# Antibody Fv mutations against a staphylococcal SarA/Rot family regulator

The target was a SarA/Rot family transcriptional regulator from Staphylococcus.

Target sequence: VKKFFRDTKKKFNLNYEEIYILNHILRSESNEISSKEIAKCSEFKPYYLTKALQKLEELELVSKKRSLEDERTVIVIVTDSQKANIHKLISELEEYIKN

Starting Fv, numbered sequentially along each chain: VH: EVQLVESGGGLVQPGGSLRLSCAASGFTFSKYYMNWVRQAPGKGLEWVGEIQPKSFSYTTHYAESVKGRFTISRDDSKNSLYLQMNSLKTEDTAVYYCAREAFTTTSGTYYYNAVDPWGQGTTVTVSS VL: DIVMTQTPLSLSVTPGQPASISCKSSQSLLLDFGYTYLNWVLQKPGQSPQRLIYEVSKRVSGVPDRFSGSGSGTDFTLKISRVEAEDVGVYYCMQDIEFWTFGQGTKLEIK

Here is the predicted structure of the unmutated complex.
């Protein structure tokens, strides 16, 4: 686990929090995912998750909109194309770790 | 009850060194971010630095004013937080508080703890 | 760094009258994951700091209900509905989202 996260950061310039969010997105059946659901059972401080989500948005892997139900949270939005890009990125990461 | 007790303050000359300690009790110390905060005489509160739990590899961060001179460490087996201060300057004169972060993690769950986590402070005087 | 700016820096109040302290942050404290990291801290004369309010408006256990916090985004307010003698001290707003930063402090005195 430690080696995995260290190598991931070096190779892909991604932190633990970003990879956590991406995996949650891939396992979700929806293209709109509540940040509240992403944080559920998370061990990461909400600040670091917020920074991670900002980085993923800057990389154009996701977008977000403020939640109408709870303005302290957001809805993470992914297109089918973005979900395919996330799949590709995670697959490359898994291949790197196996090698 | 939650308690934080600072110690190790005293009078030191510029360029000297001093090591502060903070003894924690009444909570699971190893699961919390811990912070040092200082207050110069007649001045406001100033954050000094943080140290993260073992699950985040004890990562530390420092205010620019102390970076390179101060080192924060912890010993979870002794419920103790430390501040090693080197190359002290007169502007480092302050009361130093240890303070617990309001947030903690356990088994992938993030908790907010509302209990006030400040110690009573220890005084450092840097004077020639 | 997130800069916290308080107004006023000093406040002199007749006992029983209300008091209000403003705090502005240099960037929004509204995050994406259900928490806003704005705290109010009181340092009474000769004492260590103590937290009064967390998450903008939630009172720490034992804090009287005459203390209330409000605000969002960059603008936050602490109100004391009826000031009492034991309320004297210095009040700080504080963010703890990107490390910790404090406002300059507001000294509350009784007239």
């Amino acid at each position: 686990v430690k080696k995995f996260f260290r190598d991931t950061k070096k190779k892909f310039n991604l932190n633990y929090e970003e990879i956590y969010i991406l995996n949650h997105i891939l396992r979700s059946e929806s293209n709109e995912i509540s940040s509240k659901e992403i944080a559920k059972c998370s061990e990461f401080k909400p600040y670091y998750l917020t920074k991670a989500l900002q980085k993923l948005e800057e990389l154009e892997l996701v977008s977000k909109k403020r939640s109408l139900e709870d303005e302290r949270t957001v809805i993470v939005i992914v297109t089918d194309s973005q979900k395919a890009n996330i799949h590709k990125l995670i697959s490359e990461l898994e291949e790197y770790i196996k090698n | 009850e939650v308690q934080l007790v600072e110690s190790g303050g005293g009078l030191v000359q510029p360029g000297g060194s001093l090591r502060l300690s903070c003894a924690a009790s009444g909570f699971t110390f190893s699961k919390y971010y811990m912070n040092w905060v200082r207050q110069a005489p007649g001045k406001g509160l100033e954050w000094v630095g943080e140290i993260q739990p073992k699950s985040f590899s004890y990562t530390t961060h420092y205010a620019e004013s102390v970076k390179g001179r101060f080192t924060i460490s912890r010993d979870d087996s002794k419920n103790s937080l430390y501040l090693q201060m080197n190359s002290l300057k007169t502007e480092d004169t302050a009361v130093y508080y240890c303070a617990r972060e309001a947030f903690t993690t356990t088994s992938g769950t993030y908790y907010y703890n509302a209990v006030d986590p400040w110690g009573q402070g220890t005084t450092v005087t840097v004077s020639s | 760094d997130i800069v916290m700016t308080q107004t006023p820096l000093s406040l002199s109040v007749t006992p029983g009258q209300p008091a209000s302290i403003s705090c502005k942050s240099s960037q929004s404290l509204l995050l994406d994951f259900g928490y806003t990291y704005l705290n109010w801290v009181l340092q009474k004369p000769g004492q260590s700091p103590q937290r009064l309010i967390y998450e903008v408006s939630k009172r720490v256990s034992g804090v009287p209900d005459r203390f209330s916090g409000s605000g969002s985004g960059t603008d936050f307010t602490l109100k004391i509905s009826r000031v009492e003698a034991e309320d004297v001290g210095v009040y700080y707003c504080m963010q703890d989202i990107e490390f910790w930063t404090f406002g300059q402090g507001t000294k509350l005195e009784i007239k």

Every structure and effect on binding described here came from computation, not experiment.

## Design 1: VH T105F and VL I97A

With VH T105F and VL I97A, predicted affinity decreased. In the starting Fv, VH T105 lay against target E43 and VL I97 against target Y47. The mutant could not be placed reliably, so contacts did not explain the loss. The starting Fv remained the template.

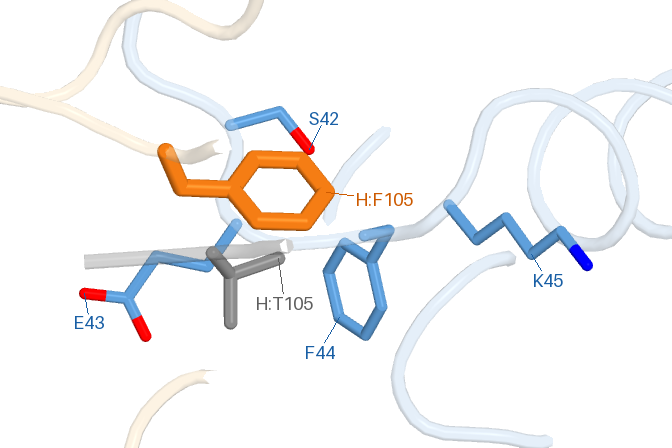
VH T105F near target E43, F44 and K45, with the old side chain gray, the new one orange and target residues blue. Dashes in these pictures mark polar contacts in a single prediction; the text follows the consensus of the predictions, so the two can differ.

## Design 2: VH T105F and VL F33V

In the model, VH T105F with VL F33V rendered the binder far less sticky. The VL F33 ring, in CDR-L1, had nestled among target S35, I38, P46, L49, T50 and L53. Valine offered less hydrophobic surface, but without a dependable pose neither mutation could be blamed. The template was unchanged.

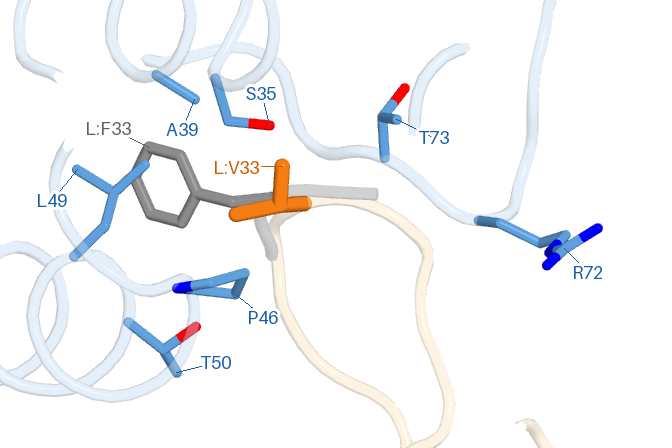
VL F33V near target S35, P46, L49 and T50.

## Design 3: VH F103E and VL G34H

VH F103E and VL G34H, placed in the template, shifted predicted binding sharply for the worse and were dropped. VH F103 had only grazed target K45, whereas the VL G34 backbone hydrogen-bonded to target R72. Histidine may have strained a turn suited to glycine, though the new arrangement was uncertain.

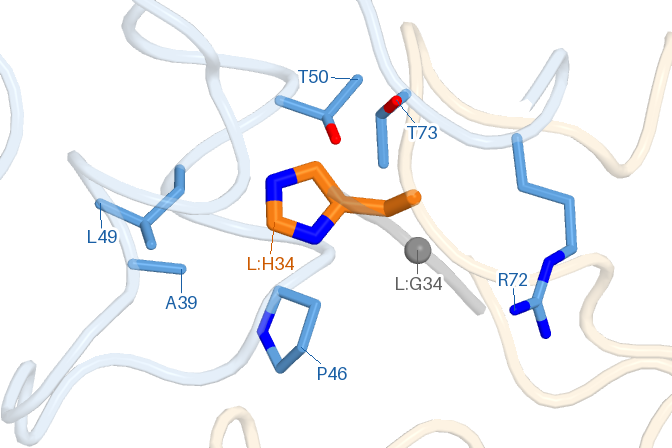
VL G34H, overlaid on the template pose, near target P46, R72 and T73.

## Design 4: VH Y110T and VL F33D

With VH Y110T and VL F33D, expected affinity fell steeply, and the template stood. VH Y110 had rested on target K45 and P46, so aromatic rings were removed from both chains beside that proline. Burying aspartate near target L49 and L53 was plausibly costly too, but no reliable pose emerged.

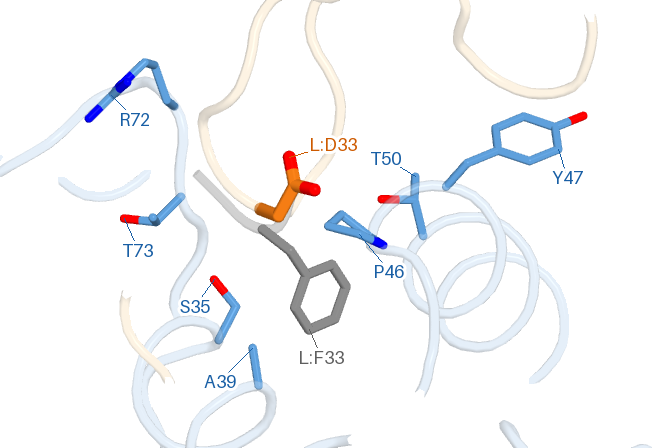
VL F33D, overlaid on the template pose, near target S35, P46 and T50.

## Design 5: VL G34L and VL Y37T

VL G34L with VL Y37T made the modelled binder much less sticky, and neither was kept. VL Y37 had touched target P46 and hydrogen-bonded to the backbone of target Y47. Threonine was probably too short to do either, and leucine may have constrained the loop. The mutant's contacts remained unresolved.

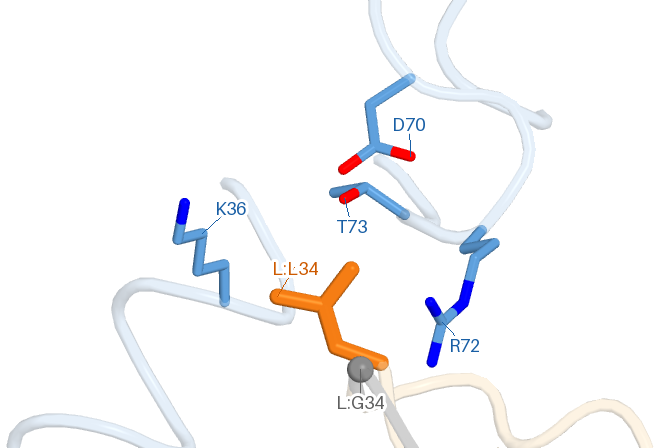
VL G34L near target K36, D70, R72 and T73.

## Design 6: VL L30D and VL E98Y

Introduced into the template, VL L30D and VL E98Y shifted computed binding unfavorably and were discarded. VL L30 had leaned on target R66 and R72, while VL E98 hydrogen-bonded to target Y47. Aspartate can pair with arginine, but no trustworthy pose showed whether it did here.

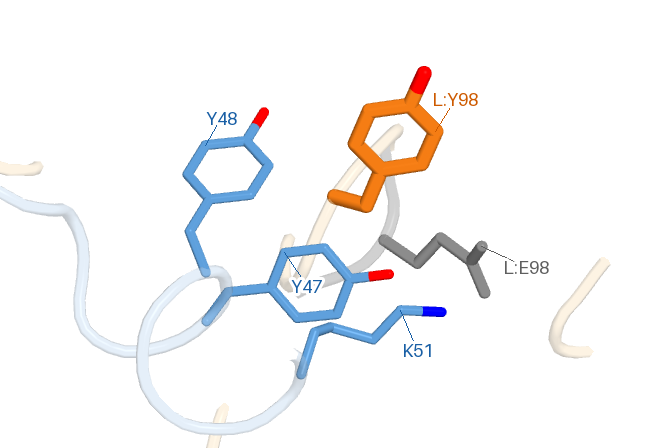
VL E98Y, overlaid on the template pose, near target Y47, Y48 and K51.

## Design 7: VL F33Y and VL Y37K

Given VL F33Y and VL Y37K, predicted affinity dropped greatly, leaving the template in place. The pair added a hydroxyl where VL F33 had met target I38, L49 and L53, and a charge where VL Y37 had covered target P46. Polar groups may have suited these nonpolar surfaces poorly, although the mutant's placement was uncertain.

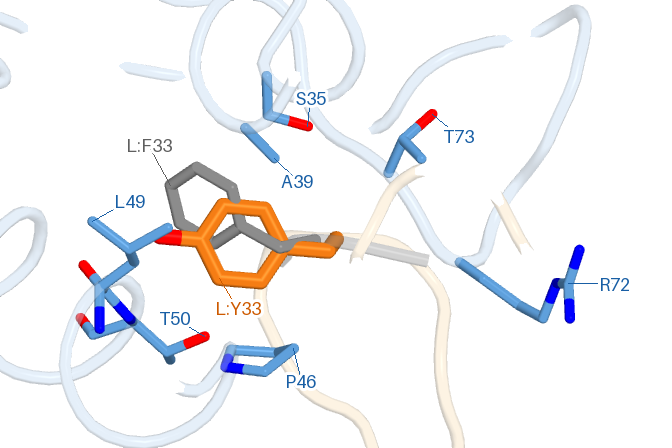
VL F33Y, overlaid on the template pose, near target S35, P46 and L49.

## Design 8: VH T105H and VL F33W

As modelled, VH T105H with VL F33W left the binder far less sticky, and both were set aside. Tryptophan may have been too bulky for the space among target S35, L49 and L53. With no credible pose, the effect of histidine near target E43 was unknown.

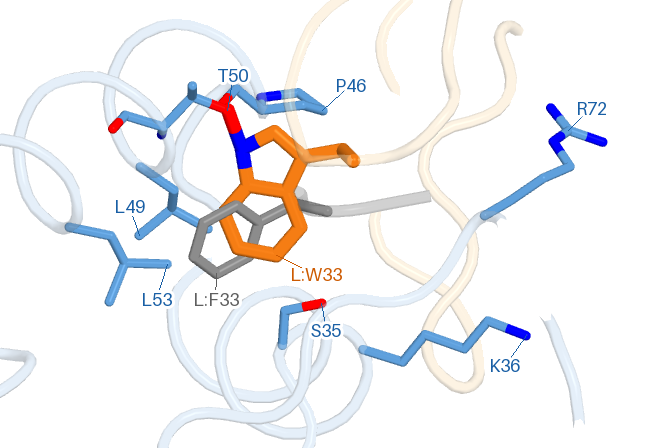
VL F33W near target S35, P46, L49 and L53.

## Design 9: VL F33V and VL I97A

VL F33V and VL I97A, placed in the template, shifted predicted binding favorably, and this design became the template. Of the ring's former partners, VL V33 kept only target P46, and VL A97 scarcely reached target Y47.

The Fv also moved. VH E50 gained a salt bridge to target K45, VH H61 a hydrogen bond to target Y48, and VH F56 contact with target Y16. VL L31 and D32 lost polar bonds to target R66, and VL G34 lost its backbone pairing with target R72. The smaller side chains may together have allowed a better seating. Each had fared poorly alongside VH T105F, suggesting that context mattered.

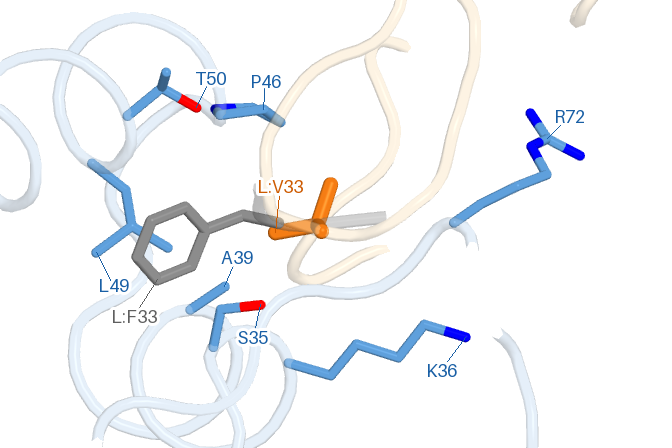
VL F33V near target A39, P46, L49 and R72.

## Design 10: VH Y33D and VH T105F

With VH Y33D and VH T105F, expected affinity increased, and both were carried forward. VH Y33 had lain against target K45 and Y48; aspartate instead formed a salt bridge with that lysine, while VH E50 lost its own. VH F105 exchanged threonine's contact with target E43 for target A39 and P46, nonpolar partners suited to a phenyl ring.

Either mutation could have driven the gain. The shifted pose may have accommodated VH F105, which had appeared in weaker designs on the starting template.

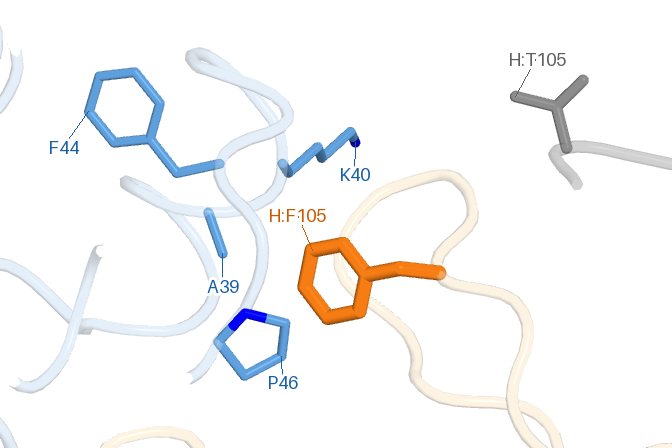
VH T105F near target A39, K40, F44 and P46, with the previous binder overlaid on the new pose.

## Design 11: VL Q27W and VL D96E

In the prediction, VL Q27W with VL D96E rendered the binder stickier, and both joined the template. VL Q27 had merely brushed target K51, whereas tryptophan spread across target Y47 and Q54. Neither acid at VL position 96 held a steady target contact. Elsewhere, VH E101 regained a salt bridge to target K45. The broad indole ring was the likelier contributor, though it was never tested alone.

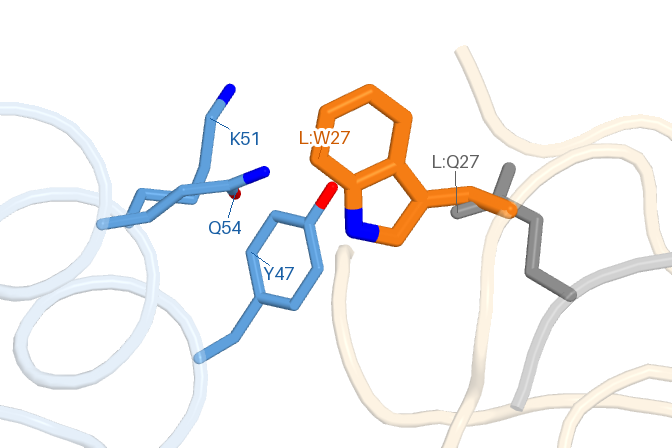
VL Q27W near target Y47, K51 and Q54.

## Design 12: VH S107T and VL D32S

Added to the template, VH S107T and VL D32S shifted computed binding very unfavorably and were dropped. VH S107 had no lasting target contact. VL D32, however, had formed salt bridges with target K64 and R66, and its backbone hydrogen-bonded to target S35, T50 and V74. Losing that charge probably loosened an anchor, although the mutant gave no reliable pose.

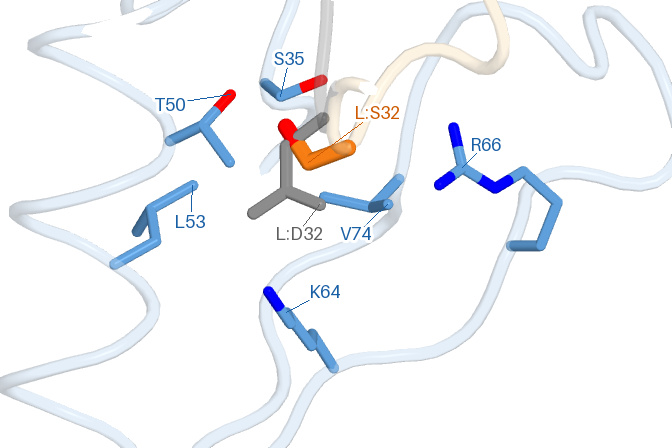
VL D32S, overlaid on the template pose, near target K64, R66 and V74.

## Design 13: VL Y37F and VL F99Y

With VL Y37F and VL F99Y, predicted affinity decreased sharply, so the template stayed. VL F37 still touched target P46, while VL Y99 lost phenylalanine's faint contact with target Y48. VL G34 recovered its backbone bond to target R72, but VL D32 lost its bridge to target R66, and VL V33 left target A39 and L49. The damage seemed indirect, perhaps from a displaced CDR-L1.

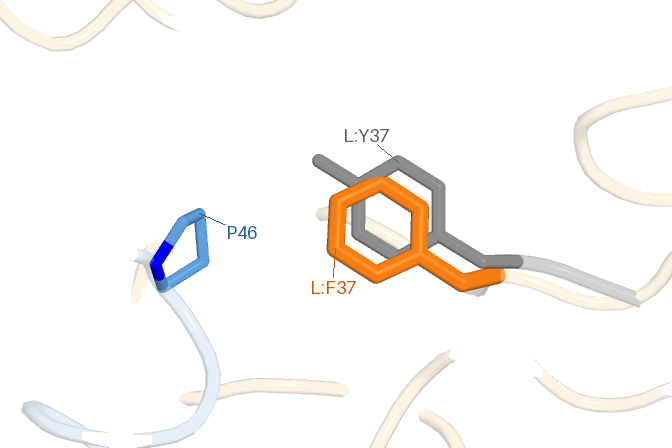
VL Y37F beside target P46.

## Design 14: VH F56Q and VL G34E

VH F56Q with VL G34E made the modelled binder less sticky, and neither was retained. VH position 56 stayed marginal, grazing target K45 instead of E43. Where glycine had hardly met target R72, VL E34 formed a salt bridge and a backbone hydrogen bond with it, and also touched target P46. These added contacts did not explain the decline; losing glycine's flexibility may have outweighed them.

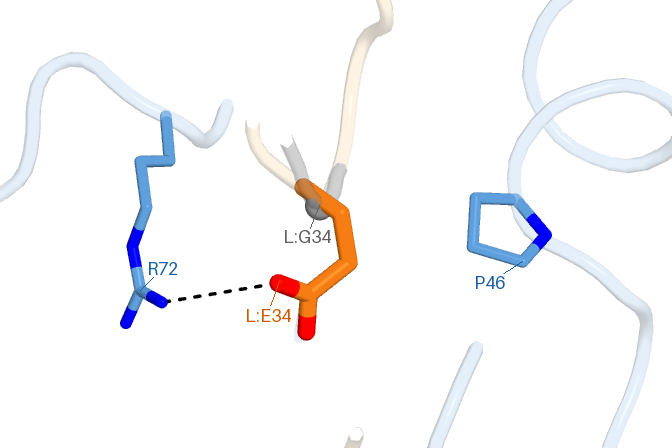
VL G34E near target P46 and R72.

## Design 15: VL W27I and VL D32S

VL W27I and VL D32S, placed in the template, shifted expected binding far downward and were discarded. Isoleucine lacked the flat face that had covered target Y47 and Q54, and serine lacked the charge that had paired with target K64 and R66. No dependable pose resulted, but another large loss involving VL D32S cast further suspicion on that mutation.

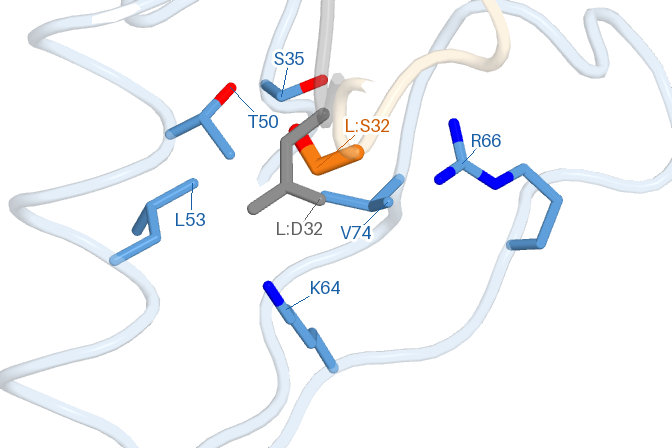
VL D32S, overlaid on the template pose, near target S35, T50, K64 and R66.

## The final Fv and what the target favored

Design 11 was the best overall, with far better predicted binding than the start and a confidently modelled interface. It carried VH Y33D and T105F, with VL Q27W, F33V, D96E and I97A.

Final sequence: VH: EVQLVESGGGLVQPGGSLRLSCAASGFTFSKYDMNWVRQAPGKGLEWVGEIQPKSFSYTTHYAESVKGRFTISRDDSKNSLYLQMNSLKTEDTAVYYCAREAFTFTSGTYYYNAVDPWGQGTTVTVSS VL: DIVMTQTPLSLSVTPGQPASISCKSSWSLLLDVGYTYLNWVLQKPGQSPQRLIYEVSKRVSGVPDRFSGSGSGTDFTLKISRVEAEDVGVYYCMQEAEFWTFGQGTKLEIK

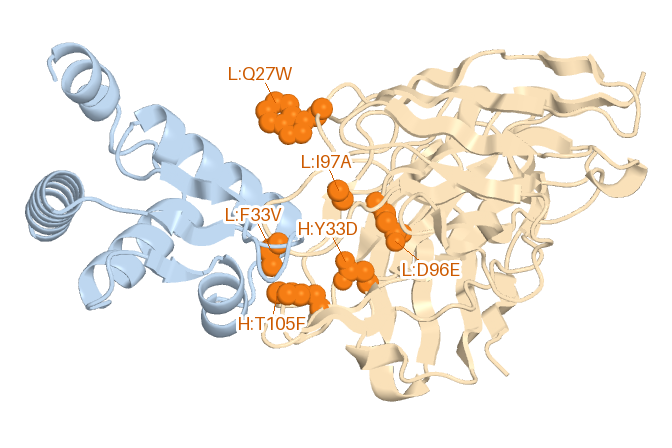
The final complex, with the target pale blue, the binder pale orange and side chains differing from the start as orange spheres.

The predictions favored an interface built around CDR-L1, with acids facing the target's basic residues: VL D32 at target K64 and R66, and VH D33 and E101 at target K45. They also favored aromatic packing, with VL W27 on target Y47 and Q54, VH F105 on target A39 and E43, and VL Y37 and VH Y110 on target P46. Aliphatic VL L31 and V33 sat around that proline as well, though valine succeeded only in company with VL A97.

The predictions disfavored designs that removed the charge of VL D32, replaced VL G34 or Y37, or put aspartate, tyrosine or tryptophan at VL position 33. Because mutations always came in pairs, these preferences remained inferences, and a mutation from a losing pair sometimes belonged to a winning one with a different partner or template.